User: A tryptophan sits among phenylalanines at this site on the target, the head-to-tail stopper. How do edits to a small helical binder fare against it?

Target sequence: MVGPKFALLYTVTKIRPGTTVINDHGDETTTEEVTEEVAAAGWAEPSDVDKSAFTAPAHYEYALDLFADAGHIVVGDHVEVDGTRYKAIGRSNFDHGPFGWAPGLDVIKLGRSIG

Starting binder: SDDDFDLDVEEVEKKLPDDITANTLVKLLKINEKALKKLRKKKKELDKAGSSKKVKKERKIVKEQIKQAIDNIRYIKKLLRLMLKEWRKENQ

Backbone model:
């Protein structure tokens, strides 16, 4: 047996920014931002071990681990957690847990822009 | 607090400090314990909020979430105890 169903007691917001288009008057306009609610087990600050094992992309600081419902967030997505916007900069699947545990979670590494 | 299972989280952190899986399980354990505290507080507030249809529905949801958090905590502790048992066998 693969263990009990893991309760996802939080939600976070995945955000796809609007795109810029030119209207009939030659003005730039932005299409509507698209949001999606994603269930999550929660989030935690990364440990020193987590930070040393991961090379963040240029201009991003690895700031947060998000334990999200698997298959809903990919690297490059924008994610709002507790009012703060982040970018997903890393992803690992946690379905190969110890002793055959498959909780249905992805570990999403969230980055904060630093310039 | 009122743990059903013996687990020394400090022992896990001491003996398995670089085990990414154990580190993730400890994070999830702490997250679920914090959530359980919040849910129990919310249930107490709902128990005092009367008996409207909306309150009764929300109380039922919170009760199920409490049960789910407890089940998660128990299972995570079981896994961590098994990982410690394997550590001890390898370090005899």
């Amino acid at each position: 047996m693969v263990g009990p169903k893991f309760a996802l007691l939080y939600t976070v917001t995945k955000i796809r920014p609007g795109t810029t288009v030119i209207n009939d008057h030659g003005d730039e306009t932005t299409t509507e931002e698209v949001t999606e609610e994603v269930a999550a087990a929660g989030w935690a600050e990364p440990s020193d071990v987590d930070k040393s094992a991961f090379t963040a992309p240029a201009h991003y600081e690895y700031a947060l681990d998000l334990f999200a419902d698997a298959g809903h967030i990919v690297v490059g997505d924008h994610v709002e957690v507790d009012g703060t916007r982040y970018k997903a900069i890393g992803r690992s699947n946690f379905d190969h847990g110890p002793f055959g545990w498959a909780p249905g979670l992805d570990v999403i590494k969230l980055g904060r822009s630093i310039g | 607090s009122d743990d059903d299972f013996d687990l020394d989280v400090e022992e896990v952190e001491k003996k398995l400090p670089d085990d990414i899986t154990a580190n993730t399980l400890v994070k999830l354990l702490k997250i679920n314990e914090k959530a359980l505290k919040k849910l129990r507080k919310k249930k107490k507030e709902l128990d005092k909020a009367g008996s409207s249809k909306k309150v009764k529905k929300e109380r039922k949801i919170v009760k199920e979430q409490i049960k789910q958090a407890i089940d998660n905590i128990r299972y995570i502790k079981k896994l961590l105890r098994l990982m410690l048992k394997e550590w001890r066998k390898e370090n005899q």

Model: Every structure and outcome here is computed, and none is measured. The binder's second and third helices lie against the target's Phe6, Phe67, Phe94 and Trp101. Edited residues are always the binder's, and the partners they touch are the target's.

User: Explain what threonine in place of Ala69 does to binding.

Model: It enhances predicted binding and becomes the current lead. Threonine only grazes Ala7, as alanine did Leu9. The benefit may be indirect, since the binder's Gln68 gains hydrogen bonds to the backbone of Lys5 and Phe6.

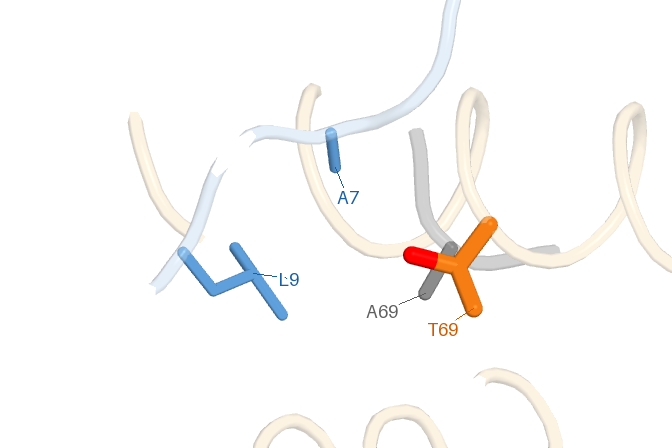
Threonine in place of Ala69 near Ala7 and Leu9, with the old side chain gray, the new orange and target residues blue. Only one of the repeated predictions is pictured each time, with dashes for its possible hydrogen bonds; the text counts only contacts that most of the models share.

User: How do phenylalanines in place of Leu25 and Tyr75, with asparagine in place of Leu79, alter recognition?

Model: Predicted recognition worsens, so the current lead stays. Phe25 adds Phe94 and Phe99 to leucine's contact with Trp101, but position 75 loses Gly3 and position 79 loses Trp101. No single edit can be blamed.

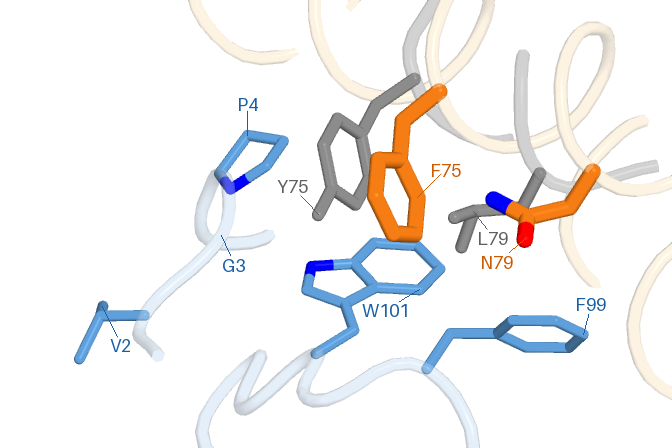
Phenylalanine in place of Tyr75 and asparagine in place of Leu79, near Pro4, Phe99 and Trp101.

User: How does phenylalanine in place of Leu25, with isoleucine in place of Lys38, rank?

Model: Above the current lead in the predictions, so both edits carry forward. Phe25 again reaches Phe94, Phe99 and Trp101, plausibly suiting that aromatic cluster. Ile38 brushes Leu9 and Tyr10, where lysine brushed only Tyr10. Either edit could be responsible.

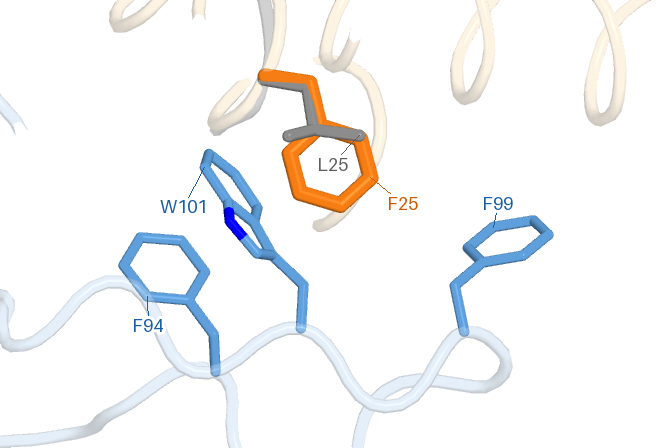
Phenylalanine in place of Leu25, beside Phe94, Phe99 and Trp101.

User: What does arginine in place of Asn72 do to affinity?

Model: It sharply reduces predicted affinity, leaving no reliable bound structure. Asparagine fits against Pro4 and Phe6 and hydrogen-bonds to the Lys5 backbone. Arginine is probably too long for that space.

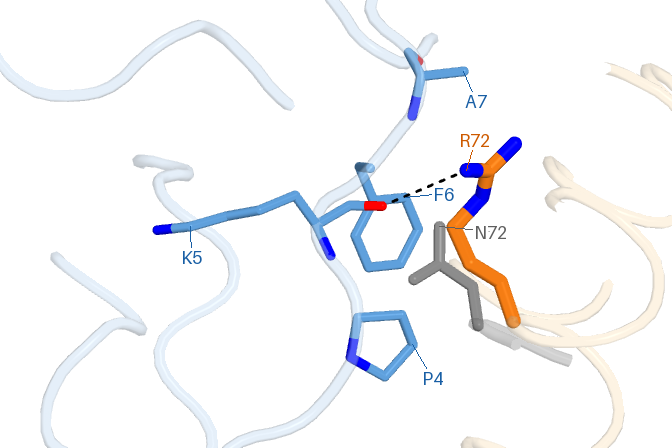
Arginine in place of Asn72, near Pro4, Lys5 and Phe6.

User: What's the effect of lysine in place of Asp71 and phenylalanine in place of Tyr75?

Model: Neutral, as modelled, so neither is kept. Lys71 rests on Pro4, which aspartate only skims, while Phe75 lets go of Pro4 and holds Trp101.

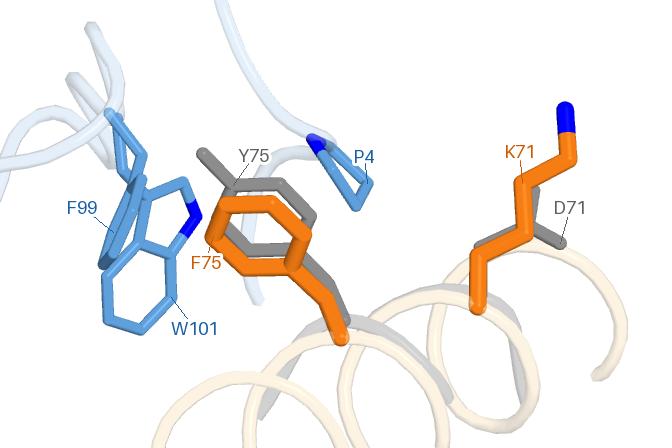
Lysine in place of Asp71 and phenylalanine in place of Tyr75, near Pro4 and Trp101.

User: Explain what threonine in place of Val62 and phenylalanine in place of Tyr75 do.

Model: They leave predicted binding about unchanged and are dropped. Position 62 makes no lasting contact either way. Phe75 keeps Pro4 and Trp101, suggesting that tyrosine's hydroxyl is dispensable.

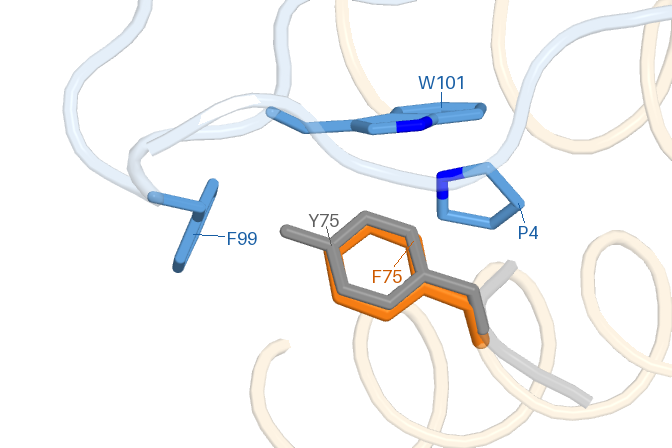
Phenylalanine in place of Tyr75, near Pro4, Phe99 and Trp101.

User: How do alanines in place of Asn32 and Lys34 alter recognition?

Model: Predicted recognition hardly changes, and the current lead stands. Position 32 loosens its contact with Phe6, and position 34 loses a faint one with Tyr10. Neither original side chain seems essential.

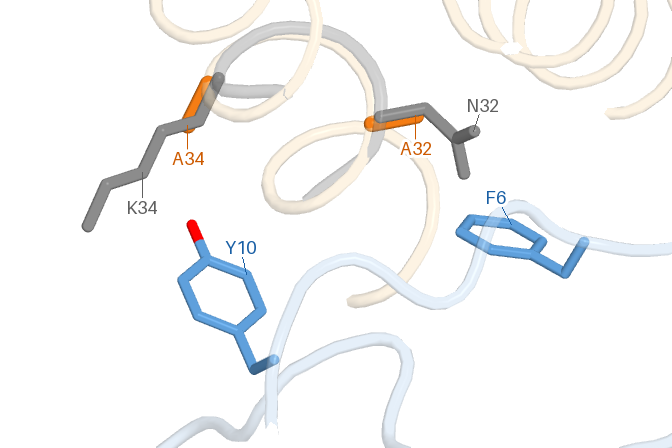
Alanines in place of Asn32 and Lys34, near Phe6 and Tyr10.

User: Where does a round with phenylalanine in place of Ile31, threonine in place of Lys34 and asparagine in place of Leu79 rank?

Model: Below the current lead, by prediction. Phe31 adds Trp43 to isoleucine's Ala41, Gly42 and Phe67, Thr34 still skims Tyr10, and Asn79 loses Trp101. Touching more of the strand does not guarantee a better fit.

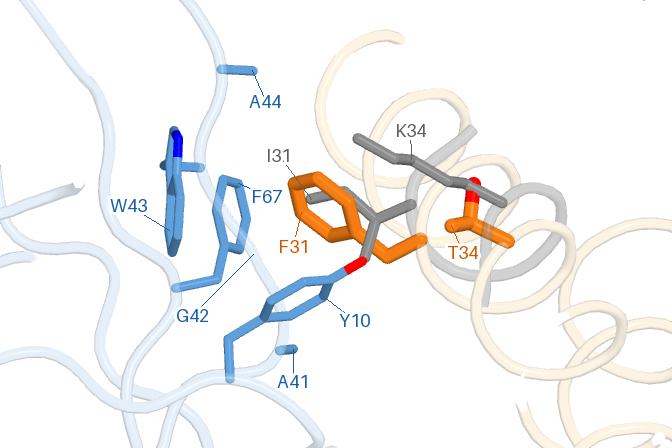
Phenylalanine in place of Ile31 and threonine in place of Lys34, near Tyr10, Gly42, Trp43 and Phe67.

User: What does valine in place of Ile31 do to affinity?

Model: It reduces predicted affinity. Valine, one carbon shorter, keeps Gly42 and Phe67 but misses Ala41, and the binder's Thr24 slips off Phe67. Isoleucine apparently fills this patch better.

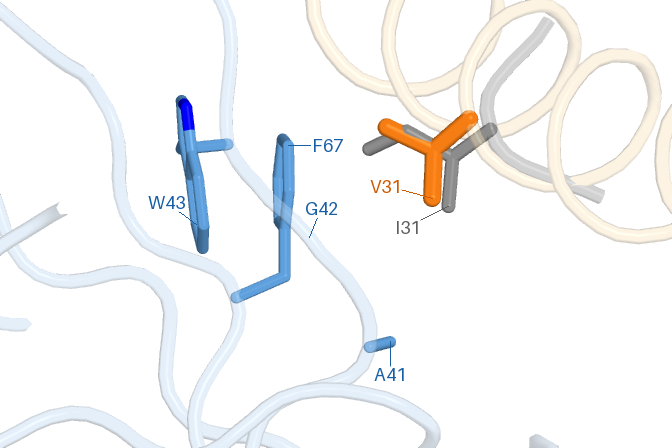
Valine in place of Ile31, near Ala41, Gly42 and Phe67.

User: What's the effect of arginine in place of Lys27 and isoleucine in place of Thr69?

Model: Strongly negative, as computed. Arginine keeps the salt bridges to Asp50 and Asp65 but loses lysine's packing against Ala44 and Phe67, so charge alone may not suffice. Ile69 still grazes Ala7 but could share the blame.

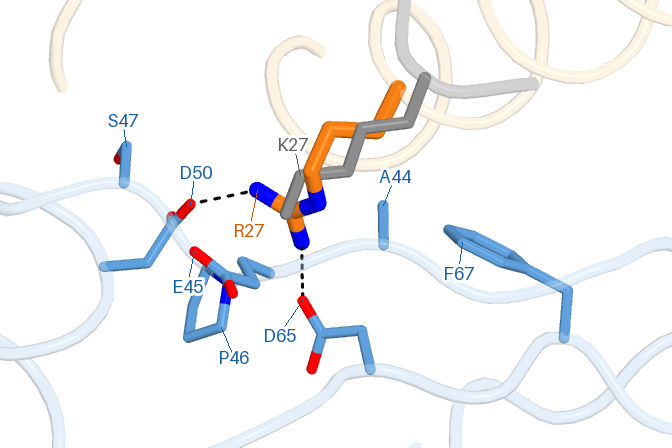
Arginine in place of Lys27, near Ala44, Asp50, Asp65 and Phe67.

User: Explain what alanine in place of Leu28 and phenylalanine in place of Gln65 do.

Model: They impair predicted binding. Leucine spans Phe6, Phe67, Phe94 and Trp101, whereas alanine reaches only Phe6, probably leaving a hollow among the rings. The binder's Phe65 adds Leu9 to its Ala7 contact without making up the difference.

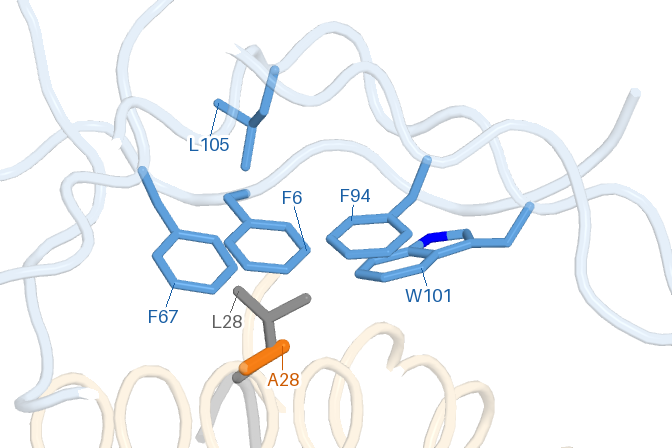
Alanine in place of Leu28, near Phe6, Phe67, Phe94 and Trp101.

User: How do leucine in place of Asp18, asparagine in place of Ile31 and methionine in place of Leu39 alter recognition?

Model: Predicted recognition worsens greatly, with no dependable placement of the binder. Asp18 only skims Val49 and Leu39 rests on Leu9. A polar amide replacing isoleucine against Ala41, Gly42 and Phe67 is the likeliest cause, though it isn't isolated.

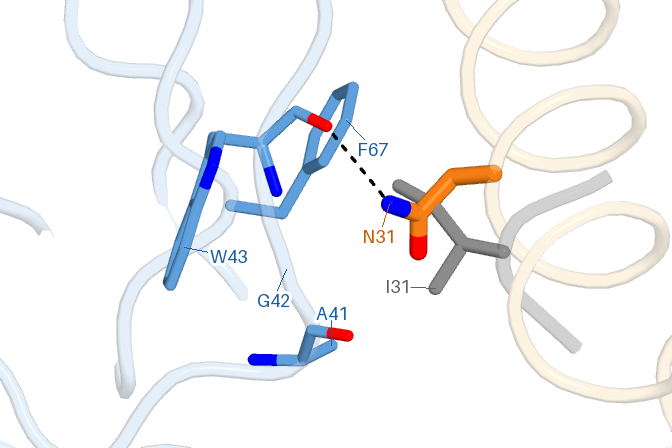
Asparagine in place of Ile31, near Ala41, Gly42 and Phe67.

User: How does serine in place of Pro17, with phenylalanine in place of Tyr75 and glutamine in place of Leu79, rank?

Model: Higher in the predictions, making it the current lead. Ser17 skims Val49 as proline does, Phe75 keeps Trp101 but loses Pro4, and Gln79 leaves Phe99 and Trp101 altogether. The binder's Asn23 gains a hydrogen bond to Ser47, but the contacts don't clearly explain the improvement.

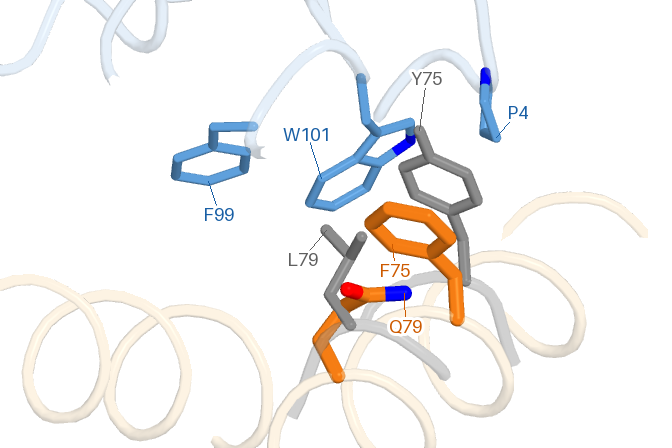
Phenylalanine in place of Tyr75 and glutamine in place of Leu79, near Pro4, Phe99 and Trp101.

User: What do serine in place of Thr21, leucine in place of Lys27 and isoleucine in place of Lys34 do to affinity?

Model: They cut predicted affinity steeply, and no credible complex emerges. Thr21 and Lys34 make little contact, so suspicion falls on Leu27, which cannot form lysine's salt bridges with Asp50 and Asp65.

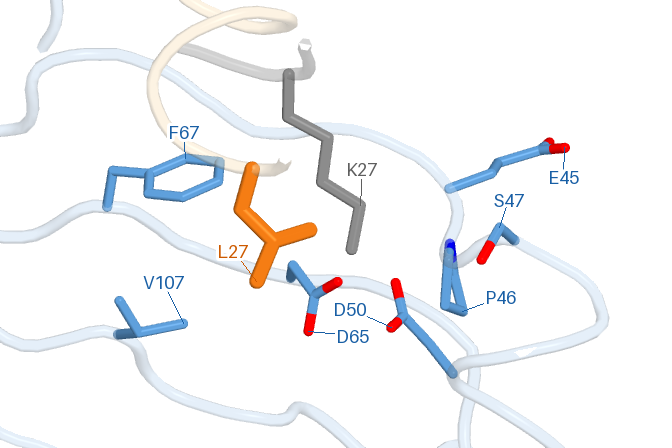
Leucine in place of Lys27, near Asp50, Asp65 and Phe67.

User: What's the effect of asparagine in place of Asp18 and valine in place of Lys34?

Model: Neutral, by prediction, so the current lead remains. Before and after, these peripheral positions merely brush Val49 and Tyr10, respectively.

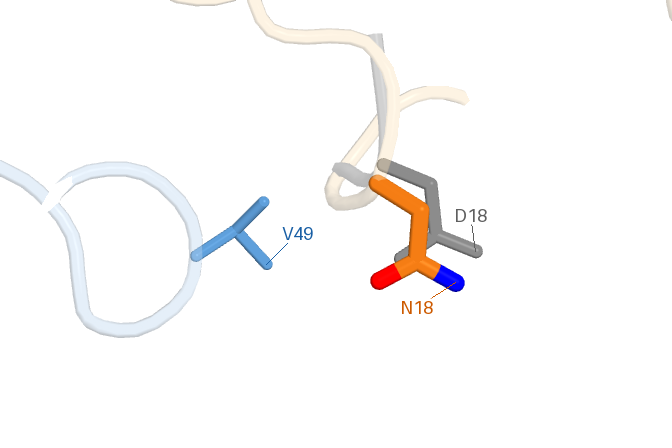
Asparagine in place of Asp18, near Val49.

User: Explain what lysine in place of Asp18 and alanine in place of Asn32 do.

Model: They enhance predicted binding, and both join the current lead. Lys18 still skims Val49 and Ala32 still meets Phe6. Elsewhere, the binder's Ile20 gains Asp50, its Asp71 settles on Pro4, and its Asn72 hydrogen-bonds to the Pro4 backbone. A positive charge may suit the target's nearby Asp50, though no salt bridge appears and neither edit is isolated.

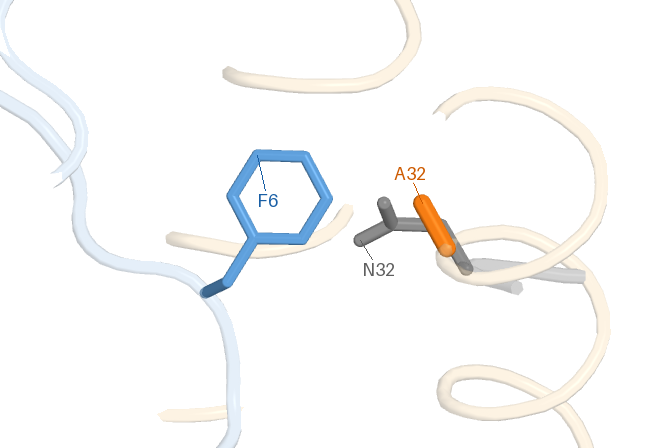
Alanine in place of Asn32, beside Phe6.

User: How do tyrosine in place of Lys27, aspartate in place of Phe75 and valine in place of Ile76 alter recognition?

Model: Predicted recognition worsens. Tyrosine keeps Ala44 and Phe67 and hydrogen-bonds to Asp50 and the Ser47 backbone, but both salt bridges go. Asp75 puts a charge against Trp101, and Val76 adds Phe6. Either of the first two edits could plausibly cost binding.

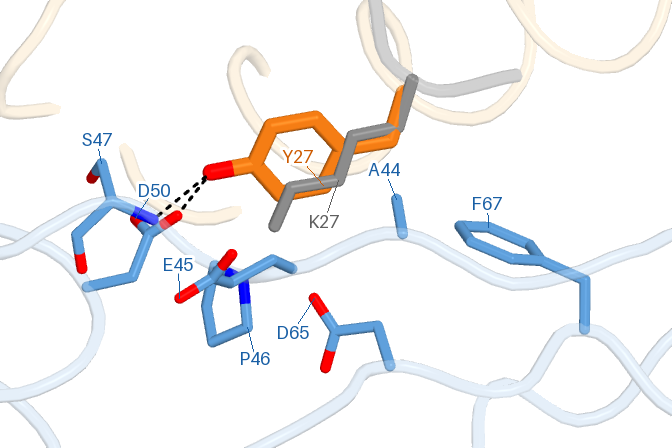
Tyrosine in place of Lys27, near Ser47, Asp50, Asp65 and Phe67.

User: Where does threonine in place of Ser17, with tyrosine in place of Phe25, rank?

Model: Below the current lead, as modelled. Thr17 still skims Val49, and Tyr25 adds Phe94 to its Trp101 contact. However, the binder's Asn72 loses hydrogen bonds to Trp101 and the Pro4 backbone, perhaps because the added hydroxyl shifts the fit.

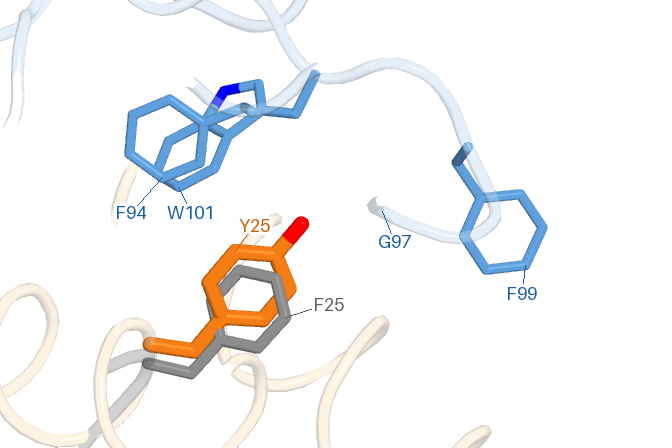
Tyrosine in place of Phe25, near Phe94, Phe99 and Trp101.

User: What do glutamate in place of Gln68, serine in place of Asn72 and leucine in place of Phe75 do to affinity?

Model: They leave predicted affinity about level and are not kept. Ser72 touches Phe6 and Trp101 but lacks asparagine's hydrogen bonds. Glu68 bonds to the Lys5 backbone instead, possibly compensating, while Leu75 keeps Trp101 and adds Pro4.

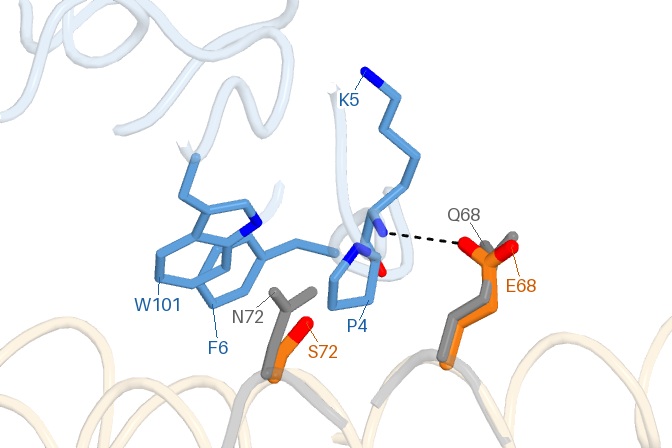
Glutamate in place of Gln68 and serine in place of Asn72, near Pro4, Lys5, Phe6 and Trp101.

User: Which design is best overall, and what does this target want?

Model: The design from round sixteen, which is predicted to bind far better than the start. It carries Ser17, Lys18, Phe25, Ala32, Ile38, Thr69, Phe75 and Gln79.

Final binder: SDDDFDLDVEEVEKKLSKDITANTFVKLLKIAEKALKILRKKKKELDKAGSSKKVKKERKIVKEQIKQTIDNIRFIKKQLRLMLKEWRKENQ

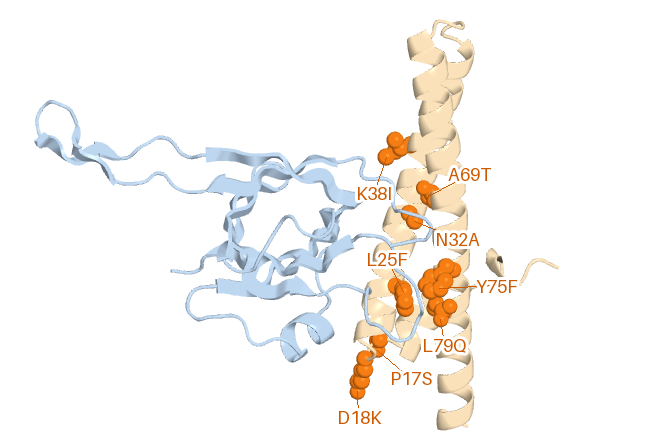
The whole final complex, with the target pale blue, the binder pale orange and side chains that differ from the start as orange spheres.

The predictions favor a hydrophobic core on the binder's second helix: Leu28 among the target's aromatic rings, Ile31 against Ala41, Gly42 and Phe67, and Phe25 on Trp101. Beside these they favor Lys27, which both lies across Phe67 and pairs with the target's Asp50 and Asp65.

On the third helix they favor a compact polar residue at 72, with asparagine bonding to the target's Pro4 and Lys5 backbone and to Trp101, and hydrophobic residues at 75 and 76 against that tryptophan. Binder position 34 looks tolerant, and 79 need not touch the target.

Single edits argue against arginine at binder position 72 and valine at 31. Combined edits suggest also avoiding any replacement of Lys27, a small residue at 28, a polar or bulky one at 31, tyrosine at 25 and a charge at 75.